Biochemist: The target is a bacterial hydrogenase maturation protease: MKVLVMGLGNLLMNDDAVGVLAVQELKKLYRDTDTLRIIDGGTLGLDLIHYLEWADKLIIVDGVNLNLPAGTVVRIEGEDINVVFESKLSPHQMGLKDILLAAELIDCRPSDIVLFGIQTKNIDMEMNLSEEVKNNLPKLLDHVSKEIESFLR

The starting binder is a nanobody, numbered sequentially along its chain: QVQLVESVGGLVQPGDSLRLSCAASGPNFRLYSFAWFRQVPGKEREFVSHIGRAGKTNYADSVEGRFTISRDSAKRTVYLQMNTLAPEDTAAYYCAADIAGLLPPSSVSRYSSWGQGTLVTVSS

Folding the sequences together gives this model.
Amino acid sequence: MKVLVMGLGNLLMNDDAVGVLAVQELKKLYRDTDTLRIIDGGTLGLDLIHYLEWADKLIIVDGVNLNLPAGTVVRIEGEDINVVFESKLSPHQMGLKDILLAAELIDCRPSDIVLFGIQTKNIDMEMNLSEEVKNNLPKLLDHVSKEIESFLR
Amino acid sequence: QVQLVESVGGLVQPGDSLRLSCAASGPNFRLYSFAWFRQVPGKEREFVSHIGRAGKTNYADSVEGRFTISRDSAKRTVYLQMNTLAPEDTAAYYCAADIAGLLPPSSVSRYSSWGQGTLVTVSS
């Protein structure tokens, strides 16, 4: 089984950087192999289809704006991901919706998709995460790691 | 954050049907998944059924084919239709809600919000 872990976000926009920062931490724990790839997907756009074509399992890591307490970690799988897209949470989630739709039309959508999100507090031009997101980043990483390991042995 | 209130249960005969409802108040109804659990005095809460944000359902083996969970976003309500009731279905039924999704649907610890429960008695 081929597992793709993809972080989304913008490093220049404080809590919106969380997906990219999470991937940077995960790369300290895991090396890419012929069954595991961990990428910063924040700027890939349509190039992402090639990664999706390779993957059987897609793990997305991103900040979310679901009107939850800041720092809340969520796991959203399968058809439930459409609920997140209906909430119109961020530009990179809107672009991802289009890419996943395109992948499905050409029959290369990964069969297993899960989103790990963390509720953001601030999306400003700052380098630092909010305290709430920073304090809950280890919880996010722990759950993502457990998901990765459930497919690797 | 979400508050859950179950409908009044009841006393029914074996083979009867009963529909429970669970009114959910508070924001974010569409983001929650919901479950029904049941509990007989002296035992742990037992998973009955789960419905995801997009409507995907799961059932315990003991109720599959007889019980149906559903949700109605316009009414902000979750339902449990219980058909072909038997004495072993006698229990307090609890509605539960979860937004995080970090544990399996059958895990009691997954759910942060619970109703106060409603008694269903199936006479013998």

Structural biologist: All structures and binding outcomes here are computed predictions, with no experiments behind them.

Biochemist: The first candidate is R30H+R53D. The binder's R30, in CDR1, forms a salt bridge with target E86, while R53, in CDR2, forms one with D80 and lies against V83. Is this a weaker binder?

Structural biologist: Yes, much weaker in the prediction, with no reliable pose. Both arginines face acids, so losing their positive charges probably hurts.

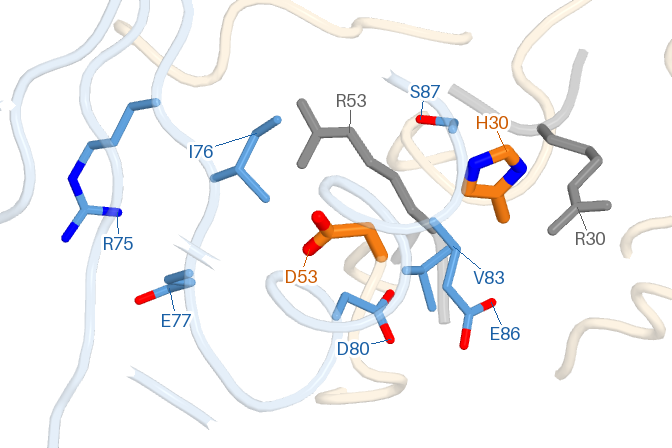
R30H+R53D near target D80, V83 and E86, with old side chains gray, new ones orange and target residues blue. Here and below, any dashes link polar atoms that lie close in one sampled model; some don't hold up in repeat predictions, and the text doesn't count them.

Biochemist: Binder L102, in CDR3, rests on target V73, R75 and H143. Does L102I lose or gain affinity?

Structural biologist: It loses heavily in predicted affinity and cannot be placed confidently. Isoleucine is equally hydrophobic but branches nearer the backbone, suggesting that shape matters here.

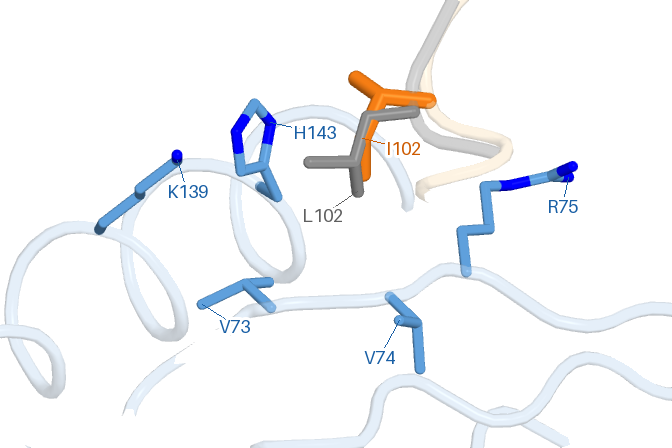
L102I near target V73, R75 and H143.

Biochemist: Characterise G101D+L102I, which also replaces a glycine that grazes target R75.

Structural biologist: Predicted binding is severely impaired, again without a dependable pose. L102I does that alone, so the aspartate's effect is unclear.

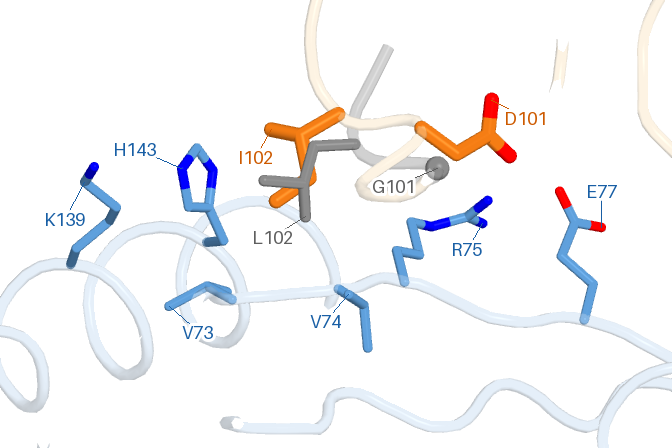
G101D+L102I near target V73, R75 and E77.

Biochemist: Binder A54 touches target E79, and its backbone hydrogen-bonds to D80. What happens with A54H?

Structural biologist: Predicted binding decreases. Histidine hydrogen-bonds to D80 and contacts appear elsewhere, but binder R53 loses its backbone bond to D80 and its contact with V83, while L102 leaves R75. The larger ring seems to shift the binder.

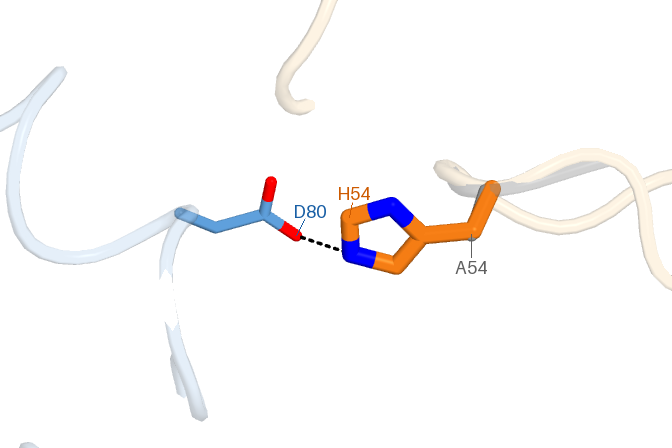
A54H near target D80, with the old binder laid onto the new pose.

Biochemist: R53D+G101Y changes the arginine paired with target D80 and the glycine beside R75. Is it weaker?

Structural biologist: Yes, it is predicted to be weaker, and its placement is uncertain. Aspartate may repel D80, or tyrosine may crowd the loop.

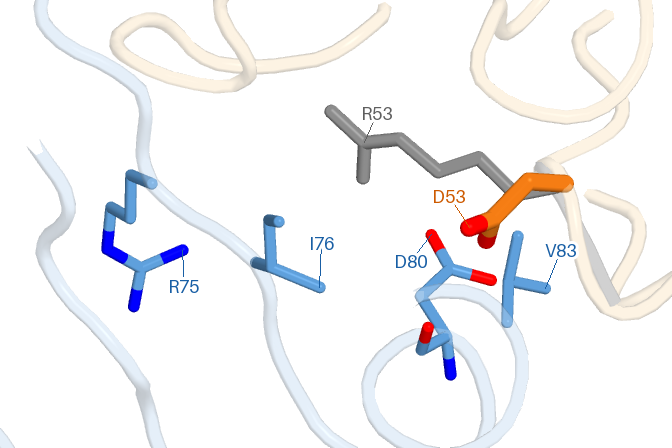
R53D near target D80 and V83, with the variant laid onto the earlier pose.

Biochemist: A54F+L102M alters the alanine against target E79 and the leucine against V73, R75 and H143. Gain or loss?

Structural biologist: A large predicted loss, with no convincing pose. Phenylalanine may be too bulky, and flexible methionine may fit less snugly.

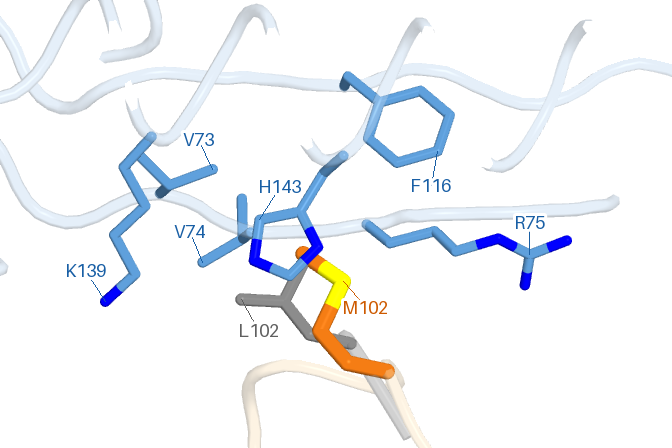
L102M near target V73, R75 and H143.

Biochemist: Binder L31 lies against target L66, and G101 skims R75. Characterise L31Y+G101S.

Structural biologist: Modelled binding is badly impaired, and no clear pose emerges. Either a disturbed leucine pairing or the loss of glycine's flexibility could be responsible.

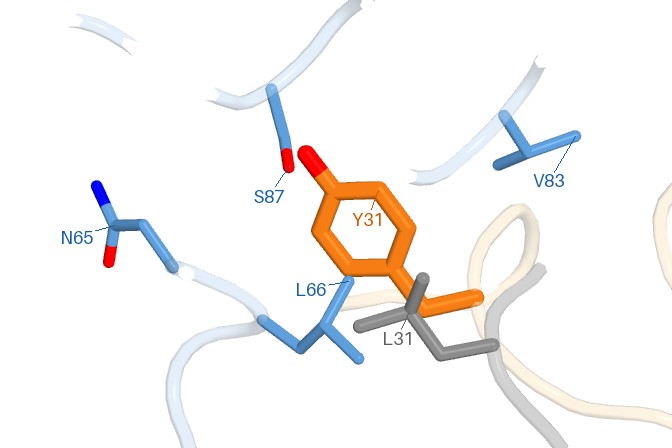
L31Y near target L66, V83 and S87.

Biochemist: Binder A100 makes a backbone-to-backbone hydrogen bond with target R75. What happens with A100L?

Structural biologist: Predicted binding increases, and this becomes the reference. The bond stays and leucine adds no clear contact, so the contacts leave the gain unexplained.

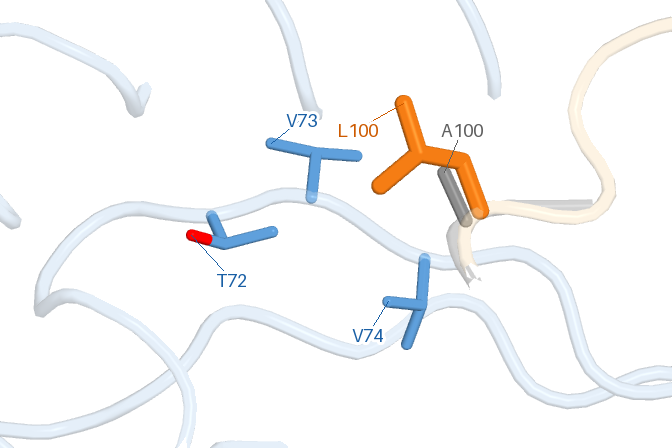
A100L near target T72, V73 and V74.

Biochemist: In this reference, binder N28 brushes target L66, N67 and L68, while L102 touches V73, V74, R75 and H143. Is N28Y+L102F weaker?

Structural biologist: Yes, far weaker by prediction, with no trustworthy pose. An aromatic ring may not fit the leucine's site, though tyrosine could contribute.

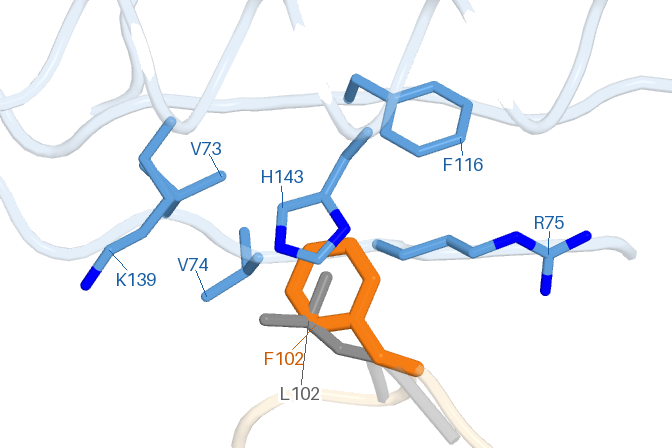
L102F near target V73, F116 and H143.

Biochemist: I99W+L102S replaces that same leucine and the isoleucine resting on target L68. Does affinity rise or fall?

Structural biologist: Predicted affinity falls sharply, and the pose is unresolved. Serine probably gives up hydrophobic packing, while tryptophan may be oversized.

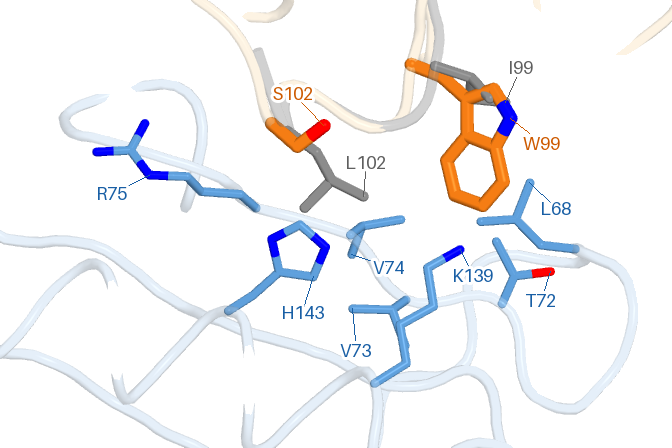
I99W+L102S near target L68, V73 and H143, with the variant laid onto the earlier pose.

Biochemist: Binder G52 barely reaches target D80, and V108 has no steady target contact. Characterise G52R+V108T.

Structural biologist: Predicted binding is greatly improved, making this the reference, with A100L retained. R52 lies against target E77 and D80, hydrogen-bonds to the E77 backbone and forms a salt bridge with D80, although R53 loses its backbone bond there. T108 still makes no steady contact. The arginine is the likelier cause, but neither mutation is tried alone.

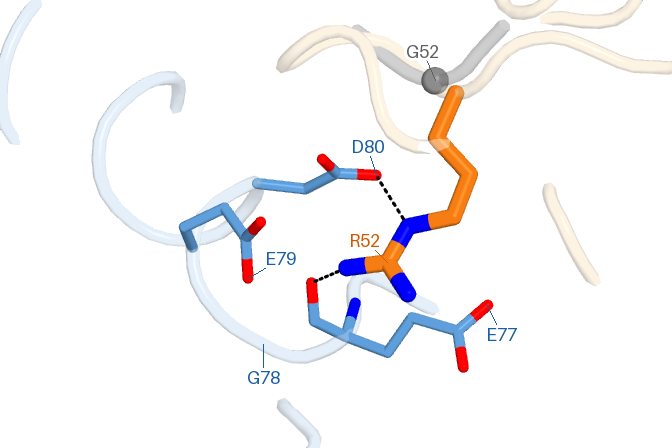
G52R near target E77 and D80.

Biochemist: What happens if R52H replaces that arginine against target E77 and D80?

Structural biologist: Computed binding decreases steeply, leaving no credible pose. Histidine is shorter and mostly neutral, so arginine's reach and charge probably matter.

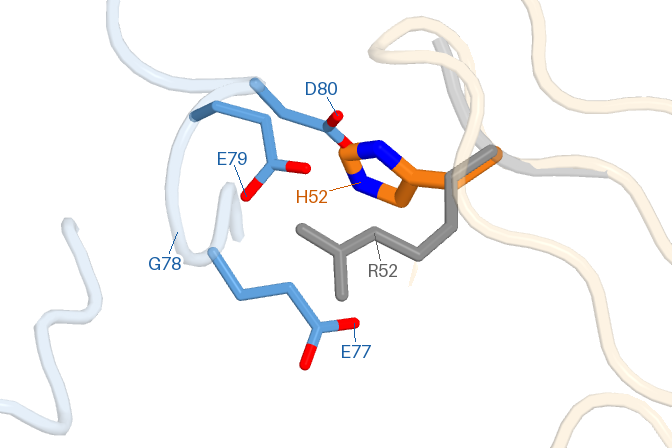
R52H near target E77 and D80, with the variant laid onto the earlier pose.

Biochemist: Binder G101 still only skims target R75. Does G101E weaken binding?

Structural biologist: Yes, greatly, according to the prediction. Glutamate ends up near target D80, and binder R30 loses a hydrogen bond to S87. Repulsion is plausible, though a need for glycine's small size or flexibility would also fit the earlier candidates.

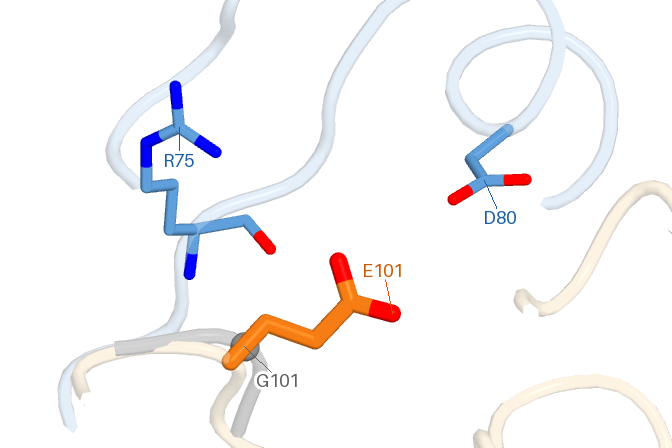
G101E near target R75 and D80.

Biochemist: L31M+R53D changes the leucine against target L66 and an arginine bridging to D80. Loss or gain?

Structural biologist: A large predicted loss. M31 touches target L66 and L68, and binder R30 trades S87 for a salt bridge with E86. However, D53 sits close to D80, and A54 stops packing against it. Charge repulsion is the likeliest explanation.

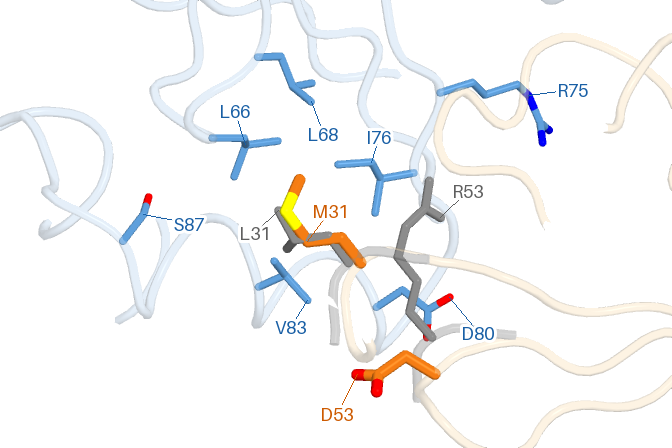
L31M+R53D near target L66, L68 and D80.

Biochemist: Binder L100 holds the backbone bond to target R75, and L102 covers V73, V74, R75 and H143. Characterise L100M+L102F.

Structural biologist: Predicted binding is strongly impaired. Both keep their contacts, with M100 adding target T72 and F102 adding F116, so the contacts don't explain the loss. The other substitutions at 102 make phenylalanine the main suspect.

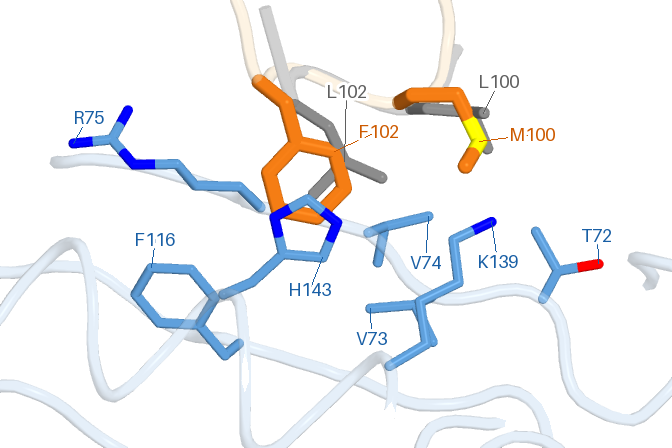
L100M+L102F near target T72, V73 and F116.

Biochemist: What happens with R53L+L100Q, at the arginine paired with target D80 and the leucine backbone-bonded to R75?

Structural biologist: Predicted binding stays about level, so the reference stands. L53 lies against target D80 and V83. Q100 keeps the backbone bond, touches T72 and hydrogen-bonds to the V73 backbone. Binder R30 loses S87 and L102 loses V74. Gains may offset losses, and with R52 present, a positive charge at 53 may be dispensable.

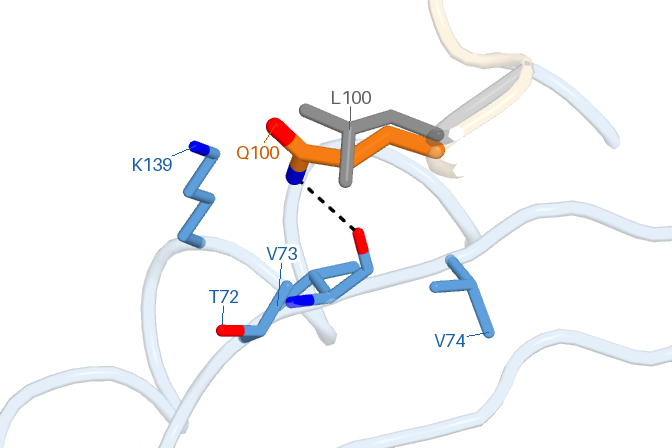
L100Q near target T72, V73 and V74.

Biochemist: Which design is best overall?

Structural biologist: The one carrying G52R+A100L+V108T, with a confidently modelled interface and far better predicted binding than the start: QVQLVESVGGLVQPGDSLRLSCAASGPNFRLYSFAWFRQVPGKEREFVSHIRRAGKTNYADSVEGRFTISRDSAKRTVYLQMNTLAPEDTAAYYCAADILGLLPPSSTSRYSSWGQGTLVTVSS

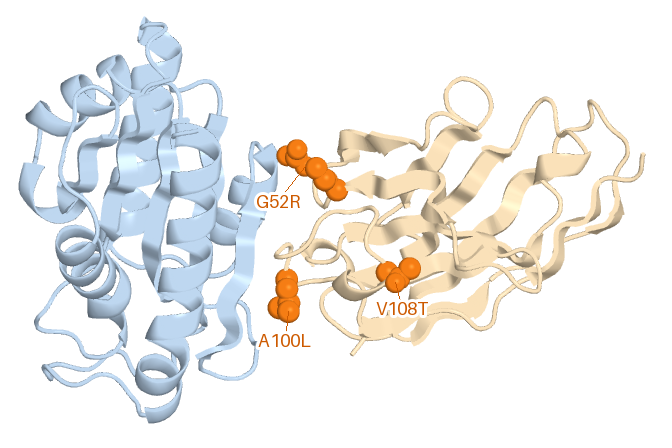
The final complex, with the target pale blue, the binder pale orange and side chains that differ from the start as orange spheres.

Biochemist: What does this target want from a binder?

Structural biologist: The predictions favor positive charge in CDR2 facing target E77 and D80, especially arginine at 52. Arginine suits 53, though leucine is tolerated alongside L100Q, and small alanine suits 54.

In CDR3, they favor leucine at 102, against target V73, V74, R75 and H143, and glycine at 101. Every candidate changing either fares worse, although only L102I and G101E are tried alone. Position 100 bonds to R75 through its backbone, and leucine does better there than alanine.

Binder L31 and I99 supply hydrophobic contacts with target L66 and L68, and R30 hydrogen-bonds to S87, though none is changed in isolation. The predictions argue against acids near D80, histidine at 52, rings at 54 and reshaping the side chain at 102.